The target was a SnoaL-like domain-containing protein from Sorangium cellulosum: MDVKEPHQMNAIFADAFNAGDLDRIMALYEPGAVLAPAPGQRAAGAPAIREAIGALLALRGRMASKNNYCMQAGDIALLQGEWRLSFVGPDGEEVTETARSAEVVRRQPDGTWRYVLDHPAGDDTPR

The starting binder was a nanobody, numbered here sequentially along its chain: QVQLQESGGGLVQAGGSLRLSCAASGNTFSIYQMGWYRQAPGKEREFVAAIYIRDNTTYADSVKGRFTISRDNAKNTVYLQMNSLKPEDTAVYYCASNFGKYWGQGTQVTVSS

Predicted starting complex, target first:
């Protein structure tokens, strides 16, 4: 998946997420990236990120995501996404979680973009 | 893999309170969704409460307003605060993660009249 514009990153993540495609998602991260997958948790580097994303995919939720802004300086961009994640709960009712994310992305030598920092609950209190 | 261990069960008088704990170990990324279930003798296991990634919660109608699920991510622990207990709440209580993919061994709660 070649992401040529930084503002496209979060929508492309959601597409890969909904496809259940862990390898496609992992390609969106730099090998040394840091993901904050839940409050008080961090996954640093590709092996930890793969584990965290794999566990998230196993929830079998459906994601919608759009990018609210993209503030670029050279090869670095700060993004805010706005996402919705929906599950069928244990009693059969649909449960929805939402947040505005914060991401730092970096342009690669081949012109594509990857996540450096990914904070899905960027509208939450820092830990 | 994820290991779940419940604690805090016991005998309590009707109208009383108990707090159950569920400590998680192993791959703690697998606890994004946690839940409590219970099974009374001769009955099927039933849903009690769930907590999700951003701490949204859901409850079975029979416990809504009396029970509260919460989480402490620093301790990898999920809690069930049970207030205004009734004899009908007597059961073995299990914690589970990932919609029941991983289960604890259960803790007995007995509510006497």
């Amino acid at each position: 998946m070649d992401v040529k514009e930084p503002h496209q990153m979060n929508a492309i993540f959601a597409d890969a997420f909904n496809a259940g495609d862990l390898d496609r998602i992992m390609a969106l991260y730099e090998p040394g990236a840091v993901l904050a997958p839940a409050p008080g948790q961090r996954a640093a580097g590709a092996p930890a990120i793969r584990e965290a994303i794999g566990a998230l995919l196993a929830l079998r939720g459906r994601m919608a995501s759009k990018n609210n802004y993209c503030m670029q300086a050279g090869d670095i961009a700060l993004l805010q996404g706005e996402w919705r994640l929906s599950f069928v709960g244990p009693d059969g009712e649909e449960v929805t979680e939402t947040a505005r994310s914060a991401e730092v992305v970096r342009r690669q030598p081949d012109g594509t973009w990857r996540y450096v920092l990914d904070h899905p609950a960027g509208d939450d209190t820092p830990r | 893999q994820v290991q779940l261990q419940e604690s805090g069960g016991g005998l309590v008088q009707a109208g009383g309170s108990l707090r159950l704990s569920c400590a998680a170990s192993g791959n703690t990324f697998s606890i994004y969704q946690m839940g409590w279930y219970r099974q009374a003798p001769g009955k099927e296991r039933e849903f009690v409460a769930a907590i999700y990634i951003r701490d949204n919660t859901t409850y079975a109608d029979s416990v809504k307003g009396r029970f509260t699920i919460s989480r402490d991510n620093a301790k990898n622990t999920v809690y069930l605060q049970m207030n205004s207990l009734k004899p009908e709440d007597t059961a073995v209580y299990y914690c589970a993660s990932n919609f029941g993919k991983y289960w604890g061994q259960g803790t007995q709660v007995t509510v006497s009249s």

The target's site combined a helix bearing Glu51, Ala55, Leu56 and Leu59, strands bearing Phe87, Val95 and Glu97, and loops around Gln41 and Pro90. The nanobody's CDR1 lay along the helix, CDR2 met the strands, and CDR3 reached between Leu59 and Pro90. All structures were computed, and every effect on binding came from a calculated interface score rather than an experiment.

The first candidate combined Y32V in CDR1 with Y52F in CDR2, and predicted binding improved. Val32 gave up tyrosine's hydrogen bond to the target's backbone but still covered its Ala55, Leu56 and Leu59. Phe52 stayed against the target's Phe87 and Val95, exchanging Glu97 for Pro90. Both patches were nonpolar, which plausibly suited side chains without hydroxyls. The pair was carried forward.

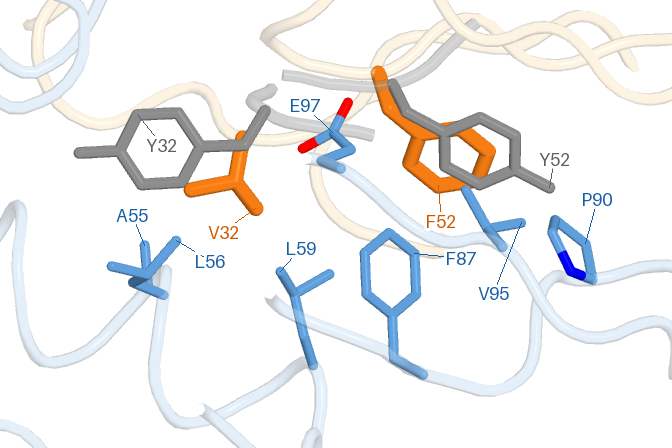
Y32V and Y52F, with old side chains gray, new ones orange, and target residues including Leu56, Phe87 and Pro90 blue. The close-ups each come from a single predicted structure, whose polar contacts are dashed; the discussion ignores those that don't recur across predictions.

Next came V32Y, R54W and Y59T, which sharply reduced predicted binding. No reliable pose emerged. In CDR2, tryptophan could not have replaced Arg54's salt bridges to the target's Asp123 and Asp124, but the responsible substitution remained unknown.

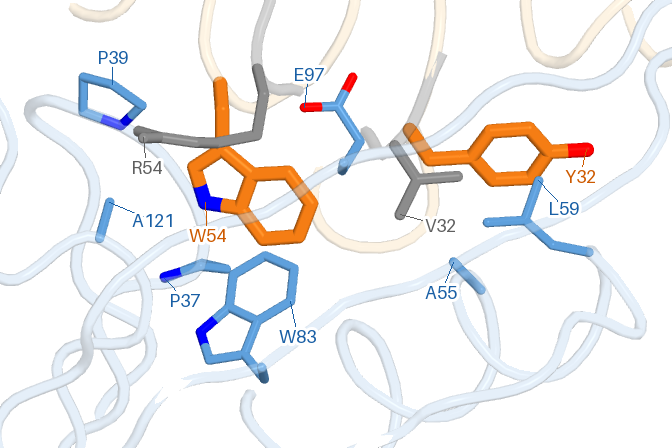
R54W and V32Y near the target's Ala55, Leu59, Trp83 and Glu97.

With V32P, F52Y and Y102R, the candidate was far inferior by the score. Pro32 and Tyr52 kept their predecessors' partners, and CDR3 position 102 had no lasting contact either way. However, the binder's Thr28 and Phe29 lost their hydrogen bonds to the target's Gln41, perhaps because proline constrained the CDR1 backbone.

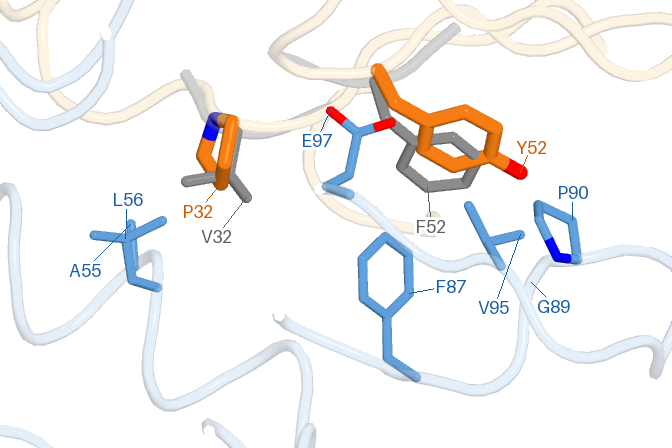
F52Y and V32P beside the target's Ala55, Leu56, Phe87 and Val95.

F29Y, F52K and R54L together lowered predicted binding greatly. Tyr29 lacked the backbone bond to the target's Gln41. Lys52 retained only Val95 of its nonpolar patch, a surface probably ill suited to a charge. Leu54 touched the target's Trp83 but lost arginine's hydrogen bonds and salt bridges.

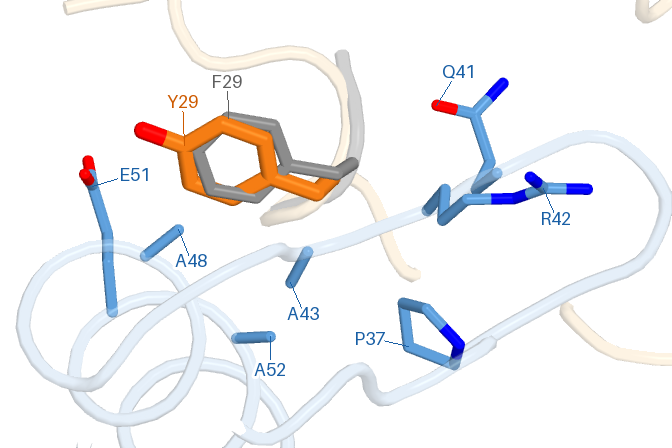
F29Y among the target's Gln41, Ala43, Ala48 and Glu51.

A candidate carrying F52S, I53L and N98L proved much inferior by the score, and its placement was uncertain. The binder's Ile53 had touched the target's Ala38 and bonded to Glu97 through its backbone, while Asn98 had only grazed the helix. Serine was probably too small to replace Phe52's ring, though it was not tested alone.

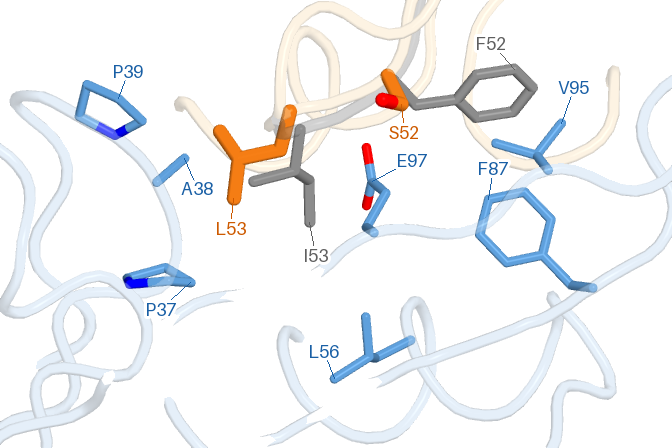
I53L and F52S, laid onto the earlier pose, near the target's Ala38, Phe87 and Glu97.

After F29L, S30G and Y59F, predicted binding fell steeply. In CDR1, Leu29 no longer reached the target's Ala48 or Glu51 and lost the backbone bond to Gln41, while Gly30 only brushed Glu51. Position 59 in CDR2 stayed peripheral, so the smaller CDR1 side chains seemed the likelier cause.

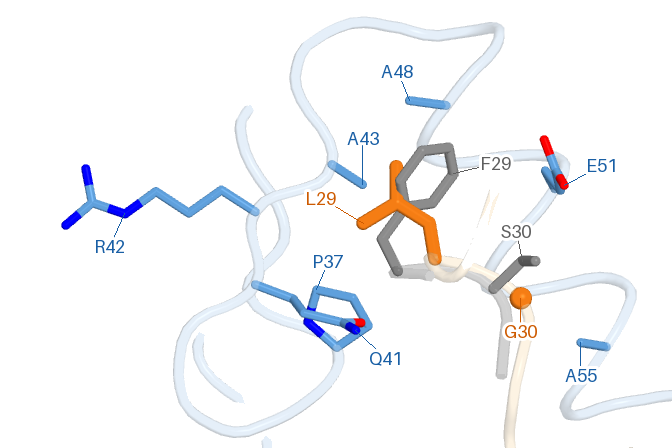
F29L and S30G facing the target's Gln41, Ala48 and Glu51.

The combination F29Y, R54K and Y59R left predicted binding essentially unchanged. Tyr29 preserved the ring's packing and added a hydrogen bond to the target's Glu51. Lys54, still long and positive, kept the salt bridges to its Asp123 and Asp124, and Arg59 hardly met the target. The substitutions were not kept.

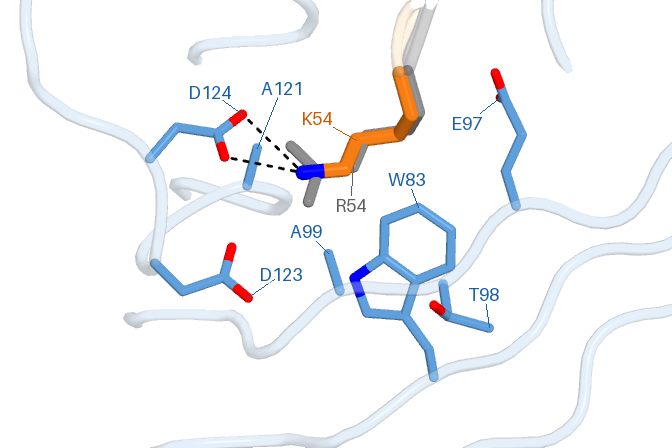
R54K with the target's Glu97, Ala99, Asp123 and Asp124.

F29Y, S30T and F52Y gave a candidate about level with the best design so far. Tyr29 again bonded to the target's Glu51, but the binder's Asn27 lost its own bond there, possibly cancelling the gain. Thr30 packed as serine had, and Tyr52 held the target's Phe87 and Val95 without Pro90.

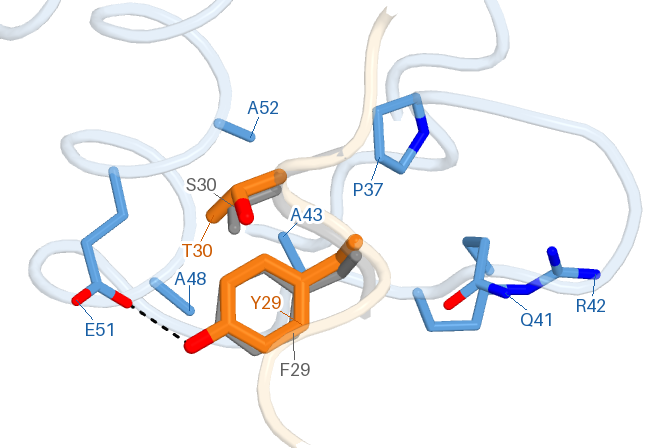
F29Y and S30T near the target's Gln41, Ala48 and Glu51.

When F29Y was joined by V32A and the CDR3 substitution F99D, predicted binding hardly moved. Ala32 lost the target's Leu56 and Asp99 lost its Leu59, while Tyr29 made its extra bond to Glu51. Either those nonpolar contacts were dispensable or the effects offset one another.

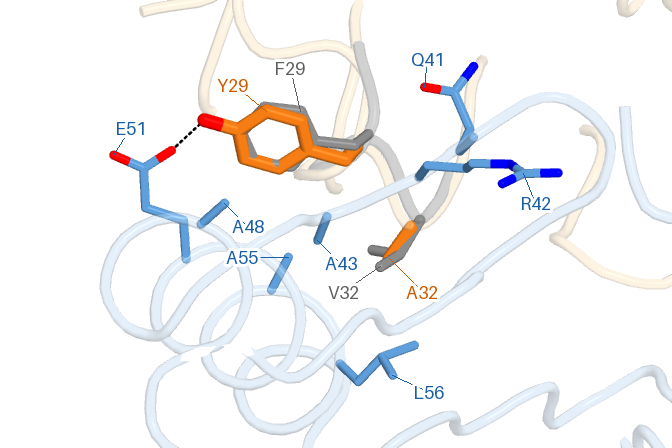
F29Y and V32A along the target's Glu51, Ala55 and Leu56.

Pairing F29S with R54N produced a large reduction in predicted binding, with no dependable pose. Serine removed the ring that had rested on the target's Ala43, Ala48 and Glu51, and asparagine lacked arginine's reach and charge. Shortening both may have loosened CDR1 and CDR2 at once.

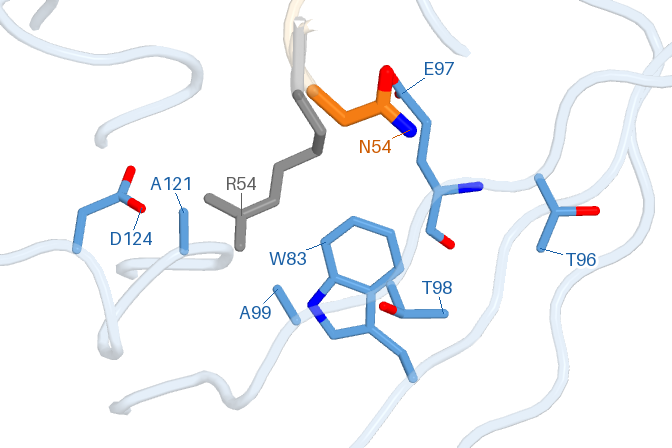
R54N, laid onto the earlier pose, near the target's Trp83, Glu97 and Asp124.

The candidate with T28L, S30Y and I53V was markedly inferior by the score and could not be placed with confidence. In CDR1, leucine had no hydroxyl to replace Thr28's bond to the target's Gln41, and Tyr30 may have crowded Glu51. Valine also shortened the side chain that had touched the target's Ala38.

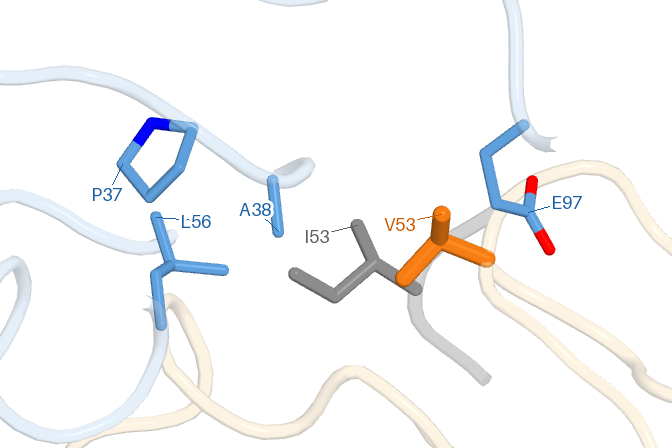
I53V near the target's Pro37, Ala38, Leu56 and Glu97.

I53M, N56T and F99Y came next, and the result was superior by the score. Flexible Met53 reached the target's Leu56. The binder's Thr56 packed against Val95 and Glu97, bonding to the latter through both backbone and side chain. Tyr99 kept the target's Leu59, added Gly89 and Pro90, and hydrogen-bonded to the Val88 backbone. Any of these could have helped, and all three entered the best design so far.

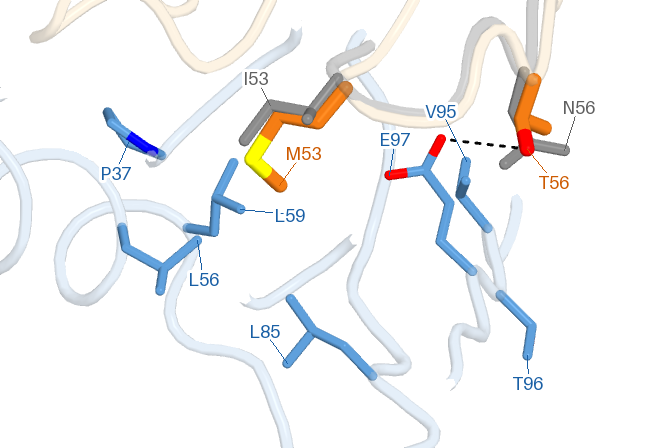
I53M and N56T beside the target's Leu56, Val95 and Glu97.

With T28A and F52S, predicted binding was greatly reduced. Ala28 could not hydrogen-bond to the target's Gln41, and Phe29's backbone bond there vanished too. Ser52 abandoned the target's Phe87, Pro90 and Val95, presumably leaving that nonpolar patch poorly covered.

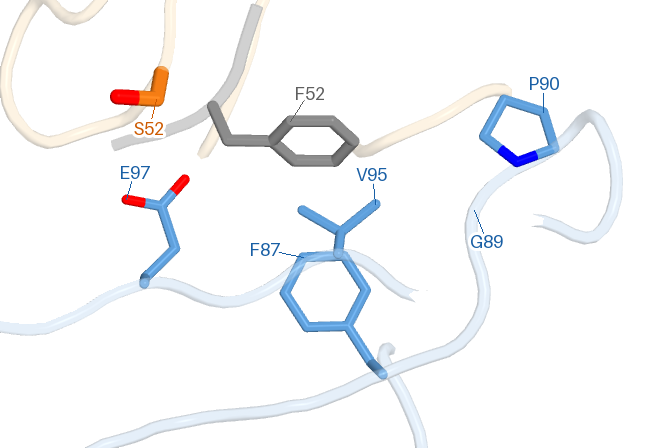
F52S opposite the target's Phe87, Pro90 and Val95.

S30T, Q33E and R54M together improved predicted binding. In CDR1, Thr30 still touched the target's Glu51 and Glu33 remained marginal. Met54 surrendered the salt bridges yet kept packing against the target's Trp83, Glu97 and Ala121, and the binder's Asp55 gained a backbone bond to Glu97. A long, unbranched side chain therefore seemed to matter more at 54 than charge. This candidate became the best design so far.

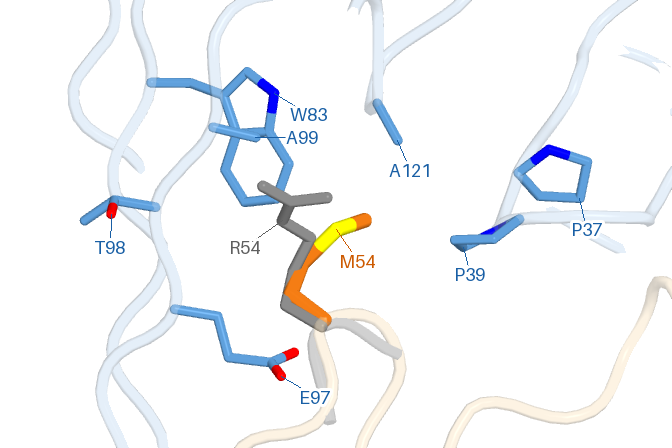
R54M among the target's Trp83, Glu97 and Ala121.

Introducing T28R and T56G reduced predicted binding. Arg28 lost the hydrogen bond to the target's Gln41, and neighboring Asn27 and Phe29 lost theirs to Glu51 and Gln41. Gly56 kept its backbone bond to the target's Glu97 but had no side chain for packing or a second bond.

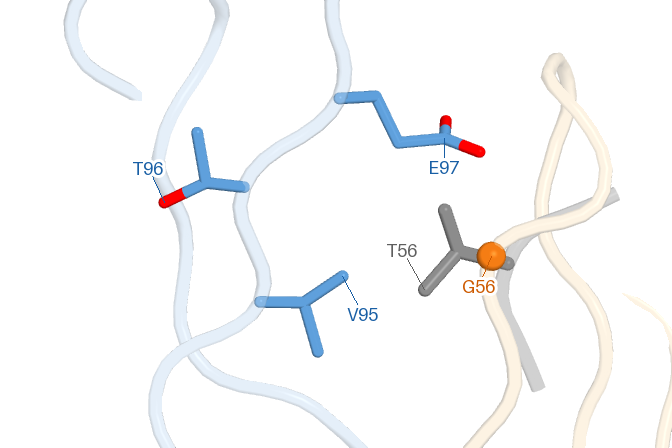
T56G next to the target's Val95, Thr96 and Glu97.

The substitutions T28S and E33D each removed one carbon, and the candidate was inferior by the score. Ser28 had a hydroxyl yet missed the target's Gln41, and CDR1 contacts rearranged much as they had with Arg28. Asp33 made no persistent contact. Threonine's branched shape may have helped position the loop.

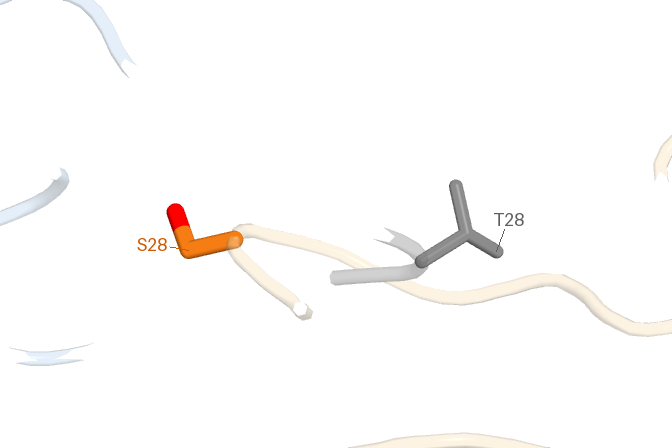
T28S, with the old binder laid onto the new pose and no target residue close enough to draw.

D55G with Y99K made no appreciable difference to predicted binding. Gly55 preserved the backbone bond to the target's Glu97, which needed no side chain. Lys99 still bonded to the target's Val88 backbone, and losing the ring's contacts with Leu59 and Pro90 had no evident cost.

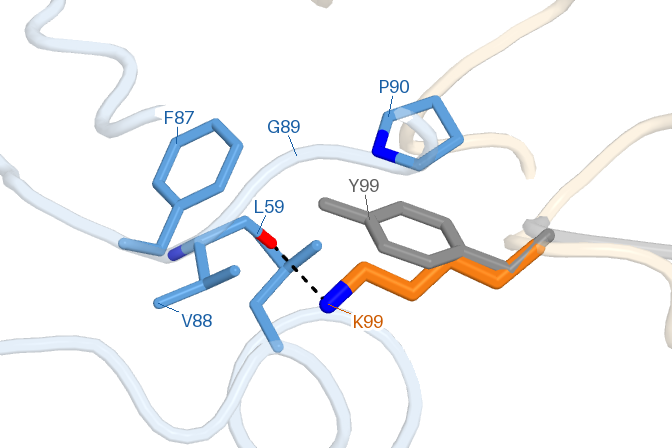
Y99K near the target's Leu59, Val88, Gly89 and Pro90.

For F29Y, F52Y and D55G, predicted binding was again about unchanged. Tyr29 gained a bond to the target's Glu51 as Asn27 lost one, Tyr52 covered the same patch plus Glu97, and Gly55 kept its backbone bond. The added hydroxyls apparently brought no net benefit.

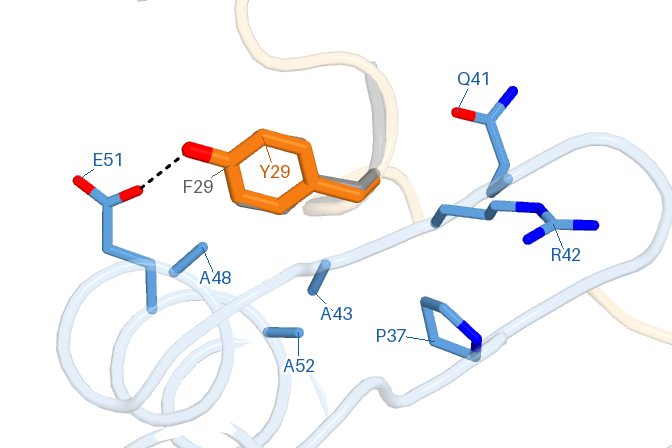
F29Y beside the target's Gln41, Arg42, Ala43 and Glu51.

The best design overall carried S30T, Y32V, Q33E, Y52F, I53M, R54M, N56T and F99Y. It was far superior to the start by the score and had a confidently predicted interface: QVQLQESGGGLVQAGGSLRLSCAASGNTFTIVEMGWYRQAPGKEREFVAAIFMMDTTTYADSVKGRFTISRDNAKNTVYLQMNSLKPEDTAVYYCASNYGKYWGQGTQVTVSS

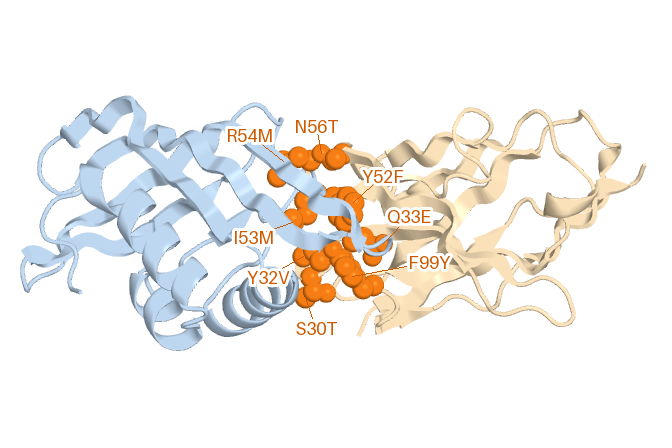
The whole final complex, with the target pale blue, the binder pale orange, and side chains differing from the start as orange spheres.

Because substitutions always came in groups, individual preferences remained inferences. In CDR1, the predictions favored Thr28 bonded to the target's Gln41, phenylalanine or tyrosine at 29 over its Ala43, Ala48 and Glu51, serine or threonine at 30, and a compact nonpolar residue such as valine at 32 against the helix.

In CDR2, they favored an aromatic ring at 52 over the target's Phe87, Pro90 and Val95, methionine at 53, and a long, flexible side chain at 54, which did not need a charge. The backbone of binder residues 53 to 56 bonded to the target's Glu97, reinforced by Thr56's side chain. Tyrosine at 99 fitted the target's Val88 to Pro90 stretch, although that position appeared tolerant, as did 55.

The predictions disfavored candidates that replaced Thr28, removed the ring at 29 or 52, put proline at 32, or placed tryptophan, leucine or asparagine at 54.